Reading substitutions in a minibinder against a Mangrovimonas CAP domain

The target is a CAP domain-containing protein from Mangrovimonas sp., and the sequence here may be just one domain of it.

Target sequence: MEIDLNILERNDWELSLKILGEINSYREQKNLTVLNKDTLFVSAYAPRHYDYMIENNVINHDFFFIRKQGLTNLGTKTVGEIIAYGYPNSSSIVSAWILSDSHRKIVEGDYTHFGIGIAKDHLNRNYYTLLFYKK

Starting binder, 70 residues: MTKLEKRAQELYDKAKKEYPSDNGLSAFHFDDDEASFFYSDDYNGKEYELELKNGEITFKVTPSKVANLR

Predicted structure:
Amino acid sequence: MEIDLNILERNDWELSLKILGEINSYREQKNLTVLNKDTLFVSAYAPRHYDYMIENNVINHDFFFIRKQGLTNLGTKTVGEIIAYGYPNSSSIVSAWILSDSHRKIVEGDYTHFGIGIAKDHLNRNYYTLLFYKK
Amino acid sequence: MTKLEKRAQELYDKAKKEYPSDNGLSAFHFDDDEASFFYSDDYNGKEYELELKNGEITFKVTPSKVANLR
């Protein structure tokens, strides 16, 4: 697995940790298990996707199965991915995910680990790639 | 890629072409026996859900609950 340090420098680590914490607070309120933050494996894949989306001006799950396979976890069968664009802060994006029935299903899902990559484009708009997996 | 993964990728590619999205919210979930993807279309105020489970495809369109939250 190869990590591009230039892409990692774009990552908003403060906002990333804030969002992961808010998701875990929500999971606790629903009596769900707290997820382990993954800053190693997810930091190899989520930034590649936000870079792809920014450079191509797209919002999609292209190359999802490459990311799934790259979360190198013997026995992992379950991966969830959420992408988002244009939400300015943690509360707005977490609220949107919870309000959407389909996104809430993933946020509440039976996973063990998660992580998020966040970068701004040249217009200062946030691109989000959130990955969940079950180890 | 497994047979299920190939079929899920093909389904996603077709849905992306049929319902192109400019929205800022989508999700993909995959496990052993199902794949689901969801996205919102802010211009049309809709959310799309496409699920492949037990060899069956379901497609659902609902009003977006999040279209004006950005």

The site centres on a target strand running from Lys77 to Tyr85. On one side lie the loop bearing His61 and Asp62 and the helix bearing Phe64, Phe65 and Lys68; on the other lie Ser102, His103, Ile106 and Tyr111. The binder pairs its first strand with the target strand and sets its helix against Phe65.

Every structure and effect on binding here is a computed estimate, and nothing has been measured. Each step modifies the parent, meaning the best design so far. Substitutions are always in the binder.

Q: Would p.Glu5Gly be predicted to tighten or loosen the grip on the target?

A: Loosen it greatly. In the parent, helix residue Glu5 rests against target Phe65 and forms a salt bridge with target Lys68. With glycine, the binder cannot be placed reliably. Glycine offers neither surface nor charge and tends to destabilise helices, any of which may matter. The parent stays.

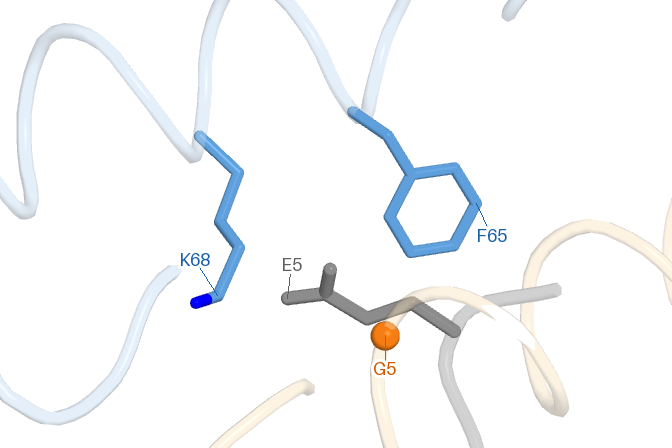
p.Glu5Gly beside target Phe65 and Lys68, with the old side chain gray, the new one orange and target residues blue. Here and below, any dashes link polar atoms that lie close in one sampled model; the text counts only contacts that most of the models share.

Q: With p.Phe28Val + p.Asp33Glu + p.Lys46Glu, would the modelled binder hold on more firmly?

A: Yes, more firmly. In the first strand, Val28 gives up the phenylalanine's contact with target Phe65 but still meets His61 and Phe64 and keeps the backbone hydrogen bond to Glu81. Positions 33, in a loop, and 46, in the third strand, have no steady target contact before or after. Binder Tyr12 gains hydrogen bonds to target Asp62, while binder Asp13 is no longer near that like charge. Valine suits strands and may let the helix settle differently, but no single substitution can take the credit. All three are carried forward.

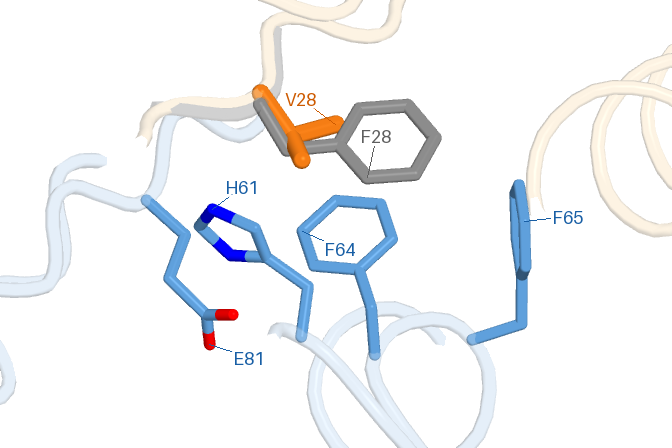
p.Phe28Val with target His61, Phe64, Phe65 and Glu81.

Q: Could you say whether p.His29Ser is predicted to be favourable for binding?

A: It is unfavourable. His29, in the first strand, touches target Ile106 and Tyr111 and hydrogen-bonds to the latter. Serine keeps only Ile106. Although it can form hydrogen bonds, it is probably too short to reach the tyrosine. The parent is unchanged.

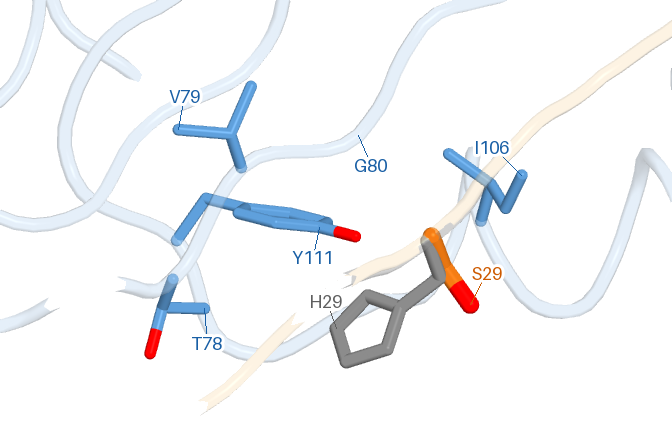
p.His29Ser with target Ile106, Tyr111 and the strand from Thr78 to Gly80.

Q: If only gains in predicted binding count, does p.Ala27Tyr qualify?

A: It doesn't; predicted binding goes down. Strand residue Ala27 sits against target Ile82 and His103, its backbone bonded to His61. Tyrosine keeps these and adds Ser102 and Ile106, but binder Phe38 loses Ile106, and binder Tyr12 and Glu47 lose packing against target Asp62 and Ser100. The ring seems to displace its neighbours, so alanine stays.

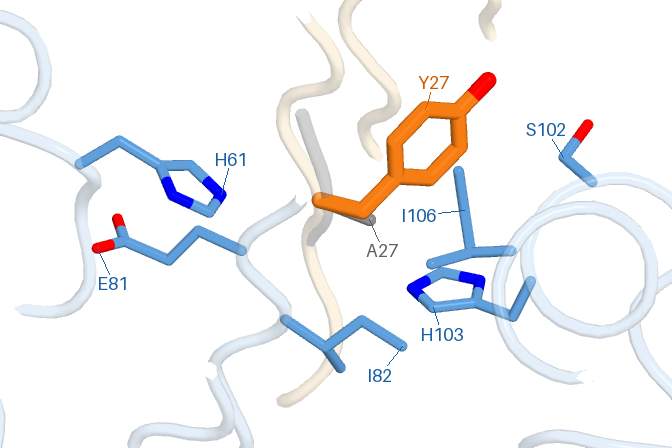
p.Ala27Tyr among target His61, Ile82, Ser102, His103 and Ile106.

Q: Would the p.Asp31Gln variant be preferred over the parent in the predictions?

A: No, the parent is expected to bind far better. Asp31, at the end of the first strand, lies against target Thr78. Glutamine merely grazes Lys77 and Thr78. A short, acidic side chain may suit this turning point near a lysine, though so small a contact change hardly explains the drop.

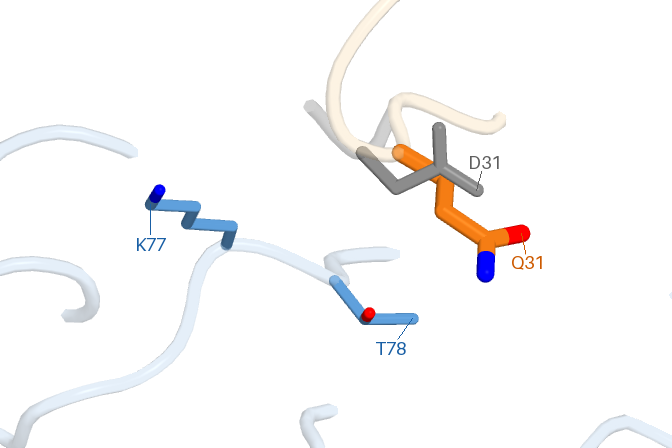
p.Asp31Gln next to target Lys77 and Thr78.

Q: Is predicted binding impaired by p.Asp31Tyr?

A: Yes, severely. Where aspartate meets target Thr78, tyrosine leaves no dependable model of the complex. Like glutamine it is larger and uncharged, so size and charge cannot be separated. Asp31 stays.

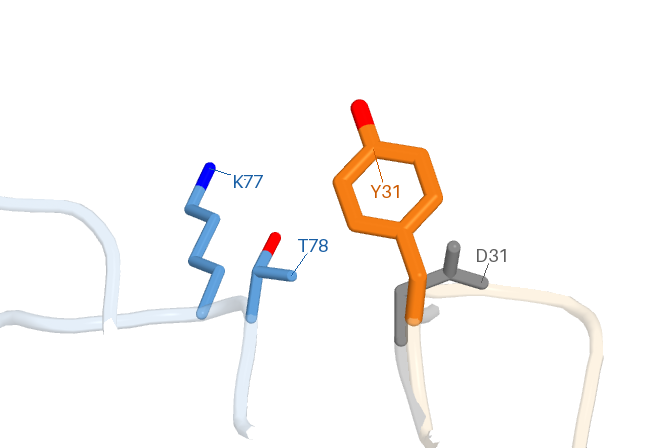
p.Asp31Tyr next to target Lys77 and Thr78.

Q: Would p.Asp13Glu tighten or loosen the modelled grip?

A: Tighten it. Helix residue Asp13 has no steady target contact, whereas Glu13 approaches the like charge of target Asp62, and binder Lys65 loses touch with target Leu99. These contacts do not explain a gain. Glutamate generally favours helices more than aspartate does, so the benefit may lie within the binder. This variant becomes the parent.

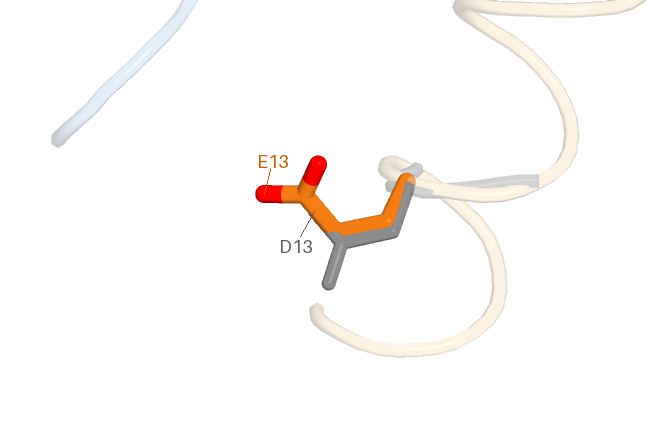
p.Asp13Glu, with no target residue close enough to be drawn.

Q: Given p.His29Ser, would this new parent be expected to hold the target more firmly?

A: No, less firmly. Serine again gives up the hydrogen bond and packing with target Tyr111, touching Ile106 instead. Binder Lys65 regains Leu99, but binder Glu47 loses its bond to the backbone of target Ser102. The same result in two backgrounds supports a role for the Tyr111 contact, and His29 stays.

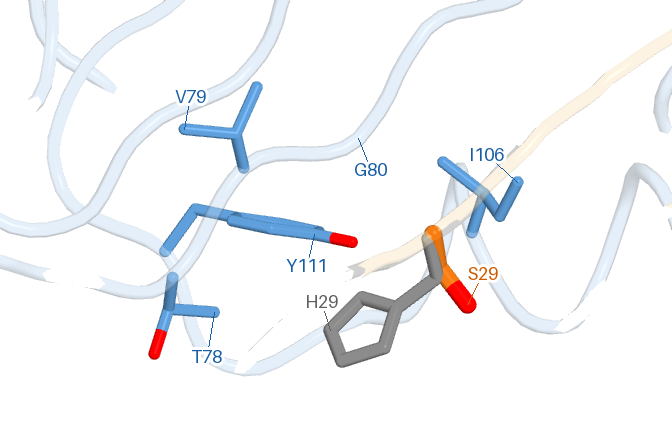
p.His29Ser in the Glu13 background, with target Val79, Gly80, Ile106 and Tyr111.

Q: Is p.Ser26His a favourable change in the predictions?

A: No, strongly unfavourable. Strand residue Ser26 hydrogen-bonds to target His61 through side chain and backbone, and to His103 and Ile83 through its backbone. Histidine keeps only the Ile83 bond and leans on Ile59. Binder Gly24 also loses its backbone pairing with target Tyr85. The ring probably cannot fit where the small hydroxyl does, so serine stays.

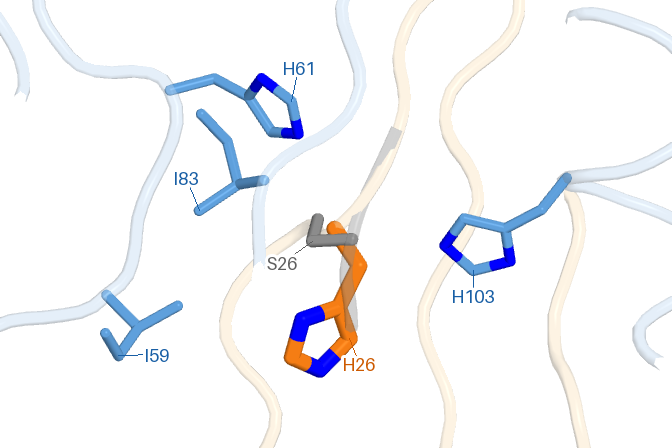
p.Ser26His among target Ile59, His61, Ile83 and His103.

Q: Does p.Gln9Tyr qualify as an improvement in predicted binding?

A: It doesn't; predicted binding falls sharply. Both residues touch target Phe65 from the helix, but with tyrosine, binder Glu5 loses that phenylalanine and binder Glu47 loses the Ser102 backbone bond. Pairing aromatic rings sounds attractive, yet here it may disturb how the helix sits. Gln9 stays.

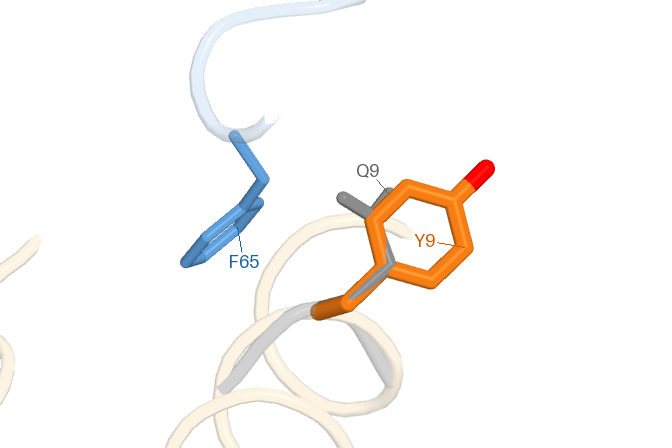
p.Gln9Tyr beside target Phe65.

Q: Would the predictions prefer p.Glu5Trp to the parent for engaging the target?

A: No, they favour the parent by far. Glutamate meets target Phe65 and Lys68; with tryptophan, no trustworthy arrangement emerges. Tiny glycine and bulky tryptophan both remove the charge, which suggests that the Lys68 salt bridge matters, though each could also fit badly in its own way.

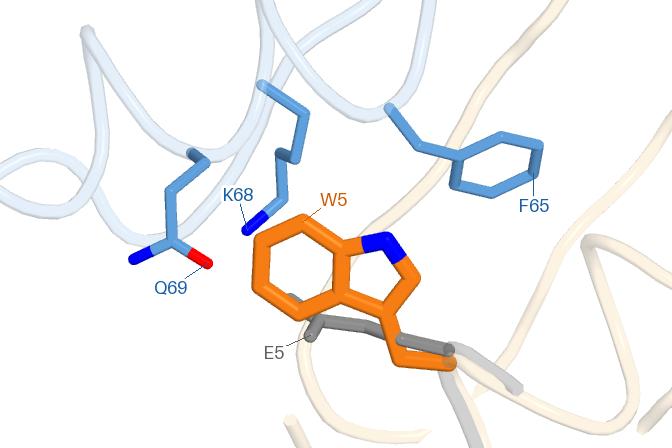
p.Glu5Trp with target Phe65, Lys68 and Gln69.

Q: Is modelled binding impaired by p.Gln9Phe + p.Gly24Tyr + p.Leu25Pro?

A: Yes, badly. In the parent, Gln9 touches target Phe65, loop residue Gly24 pairs with the Tyr85 backbone, and strand residue Leu25 lies against Ala84 and Tyr87. The variant has no reliable placement. Proline disrupts strands, tyrosine cannot easily adopt every glycine conformation, and a ring at position 9 has already fared poorly. Blame cannot be divided, and none is kept.

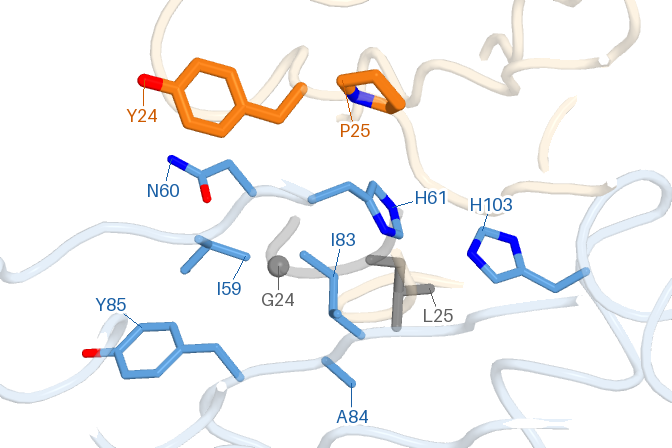
p.Gly24Tyr and p.Leu25Pro laid onto the parent's pose, near target His61, Ile83, Ala84, Tyr85 and His103.

Q: Would p.Asp31Glu + p.Lys65His + p.Leu69Asp be expected to tighten or loosen the grip?

A: Loosen it greatly. Glu31 keeps the contact with target Thr78. In the binder's tail, His65 only brushes target Leu99 and Asp101, losing the lysine's salt bridge to Asp101 but also its nearness to positive Arg104. Asp69 loses the leucine's contact with target Ala96. The tail may be less well anchored, but the three effects are not isolated. The parent stays.

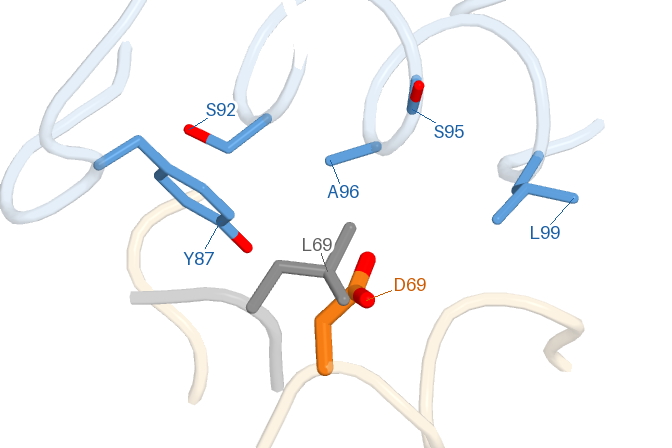
p.Leu69Asp near target Tyr87, Ser95, Ala96 and Leu99.

Q: With p.Leu25Ile, would the binder be predicted to hold on more firmly?

A: No, less firmly. Isoleucine keeps target Ala84 and Tyr87 and adds His103. Binder Lys65 regains Leu99, while binder Glu47 loses the Ser102 backbone bond. Branching nearer the backbone may fit less well, but the contacts give no clear reason. Leu25 stays.

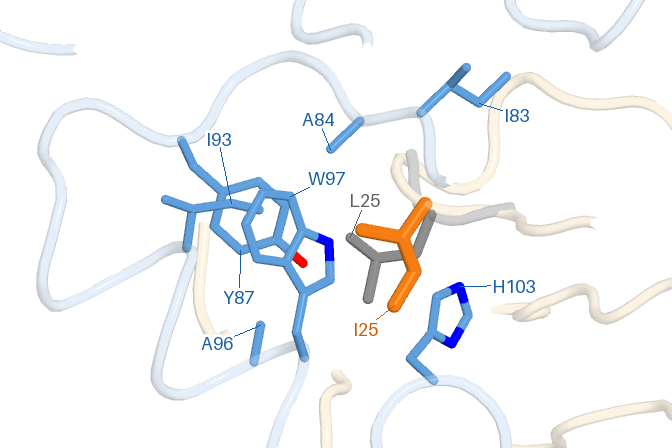
p.Leu25Ile among target Ala84, Tyr87, Trp97 and His103.

Q: Could you say whether p.Ser26Gln is expected to favour binding?

A: It is strongly unfavourable. Glutamine preserves the backbone bonds to target His61, His103 and Ile83, but its side chain bonds to the Ile59 backbone instead of His61. Histidine also lost serine's side-chain bond to His61, so that short link, or simply small size, seems important. The parent stays.

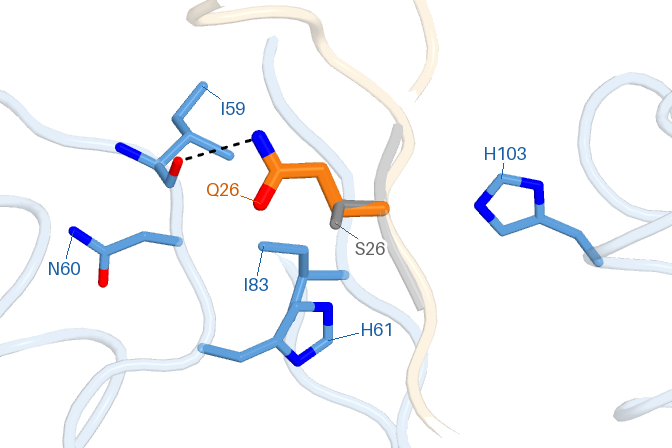
p.Ser26Gln among target Ile59, His61, Ile83 and His103.

Q: Counting only predicted improvements, does p.Ala35Gly qualify?

A: It qualifies; predicted binding goes up. Position 35, in the second strand, has no steady target contact either way. Nearby, binder Asp32 gains a salt bridge with target Lys68 and a backbone bond with Lys77, and binder Glu33 now rests against Lys77. Binder Tyr12, Ala27 and Glu47 each lose some packing. Glycine's flexibility may let the preceding loop extend the strand pairing. The substitution is kept.

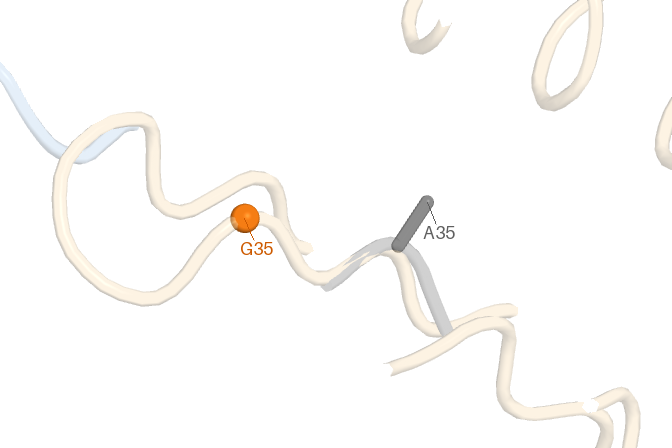
p.Ala35Gly, with the preceding binder laid onto the variant's pose and no target residue close enough to be drawn.

The best design carries p.Asp13Glu + p.Phe28Val + p.Asp33Glu + p.Ala35Gly + p.Lys46Glu. It is predicted to bind far better than the start, with a confidently modelled interface.

Final binder: MTKLEKRAQELYEKAKKEYPSDNGLSAVHFDDEEGSFFYSDDYNGEEYELELKNGEITFKVTPSKVANLR

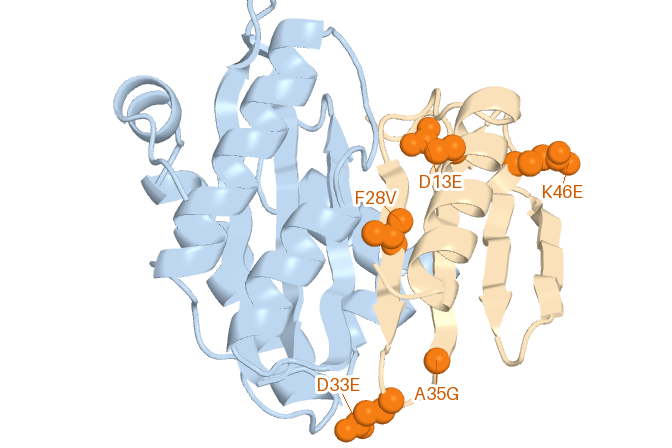
The whole final complex, target pale blue and binder pale orange, with side chains that differ from the start as orange spheres.

The predictions favour a binder whose backbone pairs along the target strand, here through binder positions 24, 26, 28, 30 and 32. Within that stretch they favour leucine at 25, a small hydroxyl at 26 for target His61, a small residue at 27, histidine at 29 for target Tyr111, and aspartate at 31. Hydrophobic Val28 and Phe30 cover target Phe64, and glycine at 35 appears to help the loop reach target Lys77 and Lys68.

On the binder's helix, they favour glutamate at 5 for target Lys68, glutamine at 9 against Phe65, and glutamate at 13, with Tyr12 and Lys16 engaging target Asp62. Evidence for the tail's Lys65 and Leu69 comes only from a combined change. They disfavour added bulk at 5, 9, 26, 27 and 31, and shortening His29. An extra contact is no assurance of better predicted binding, and a residue off the interface can still improve it.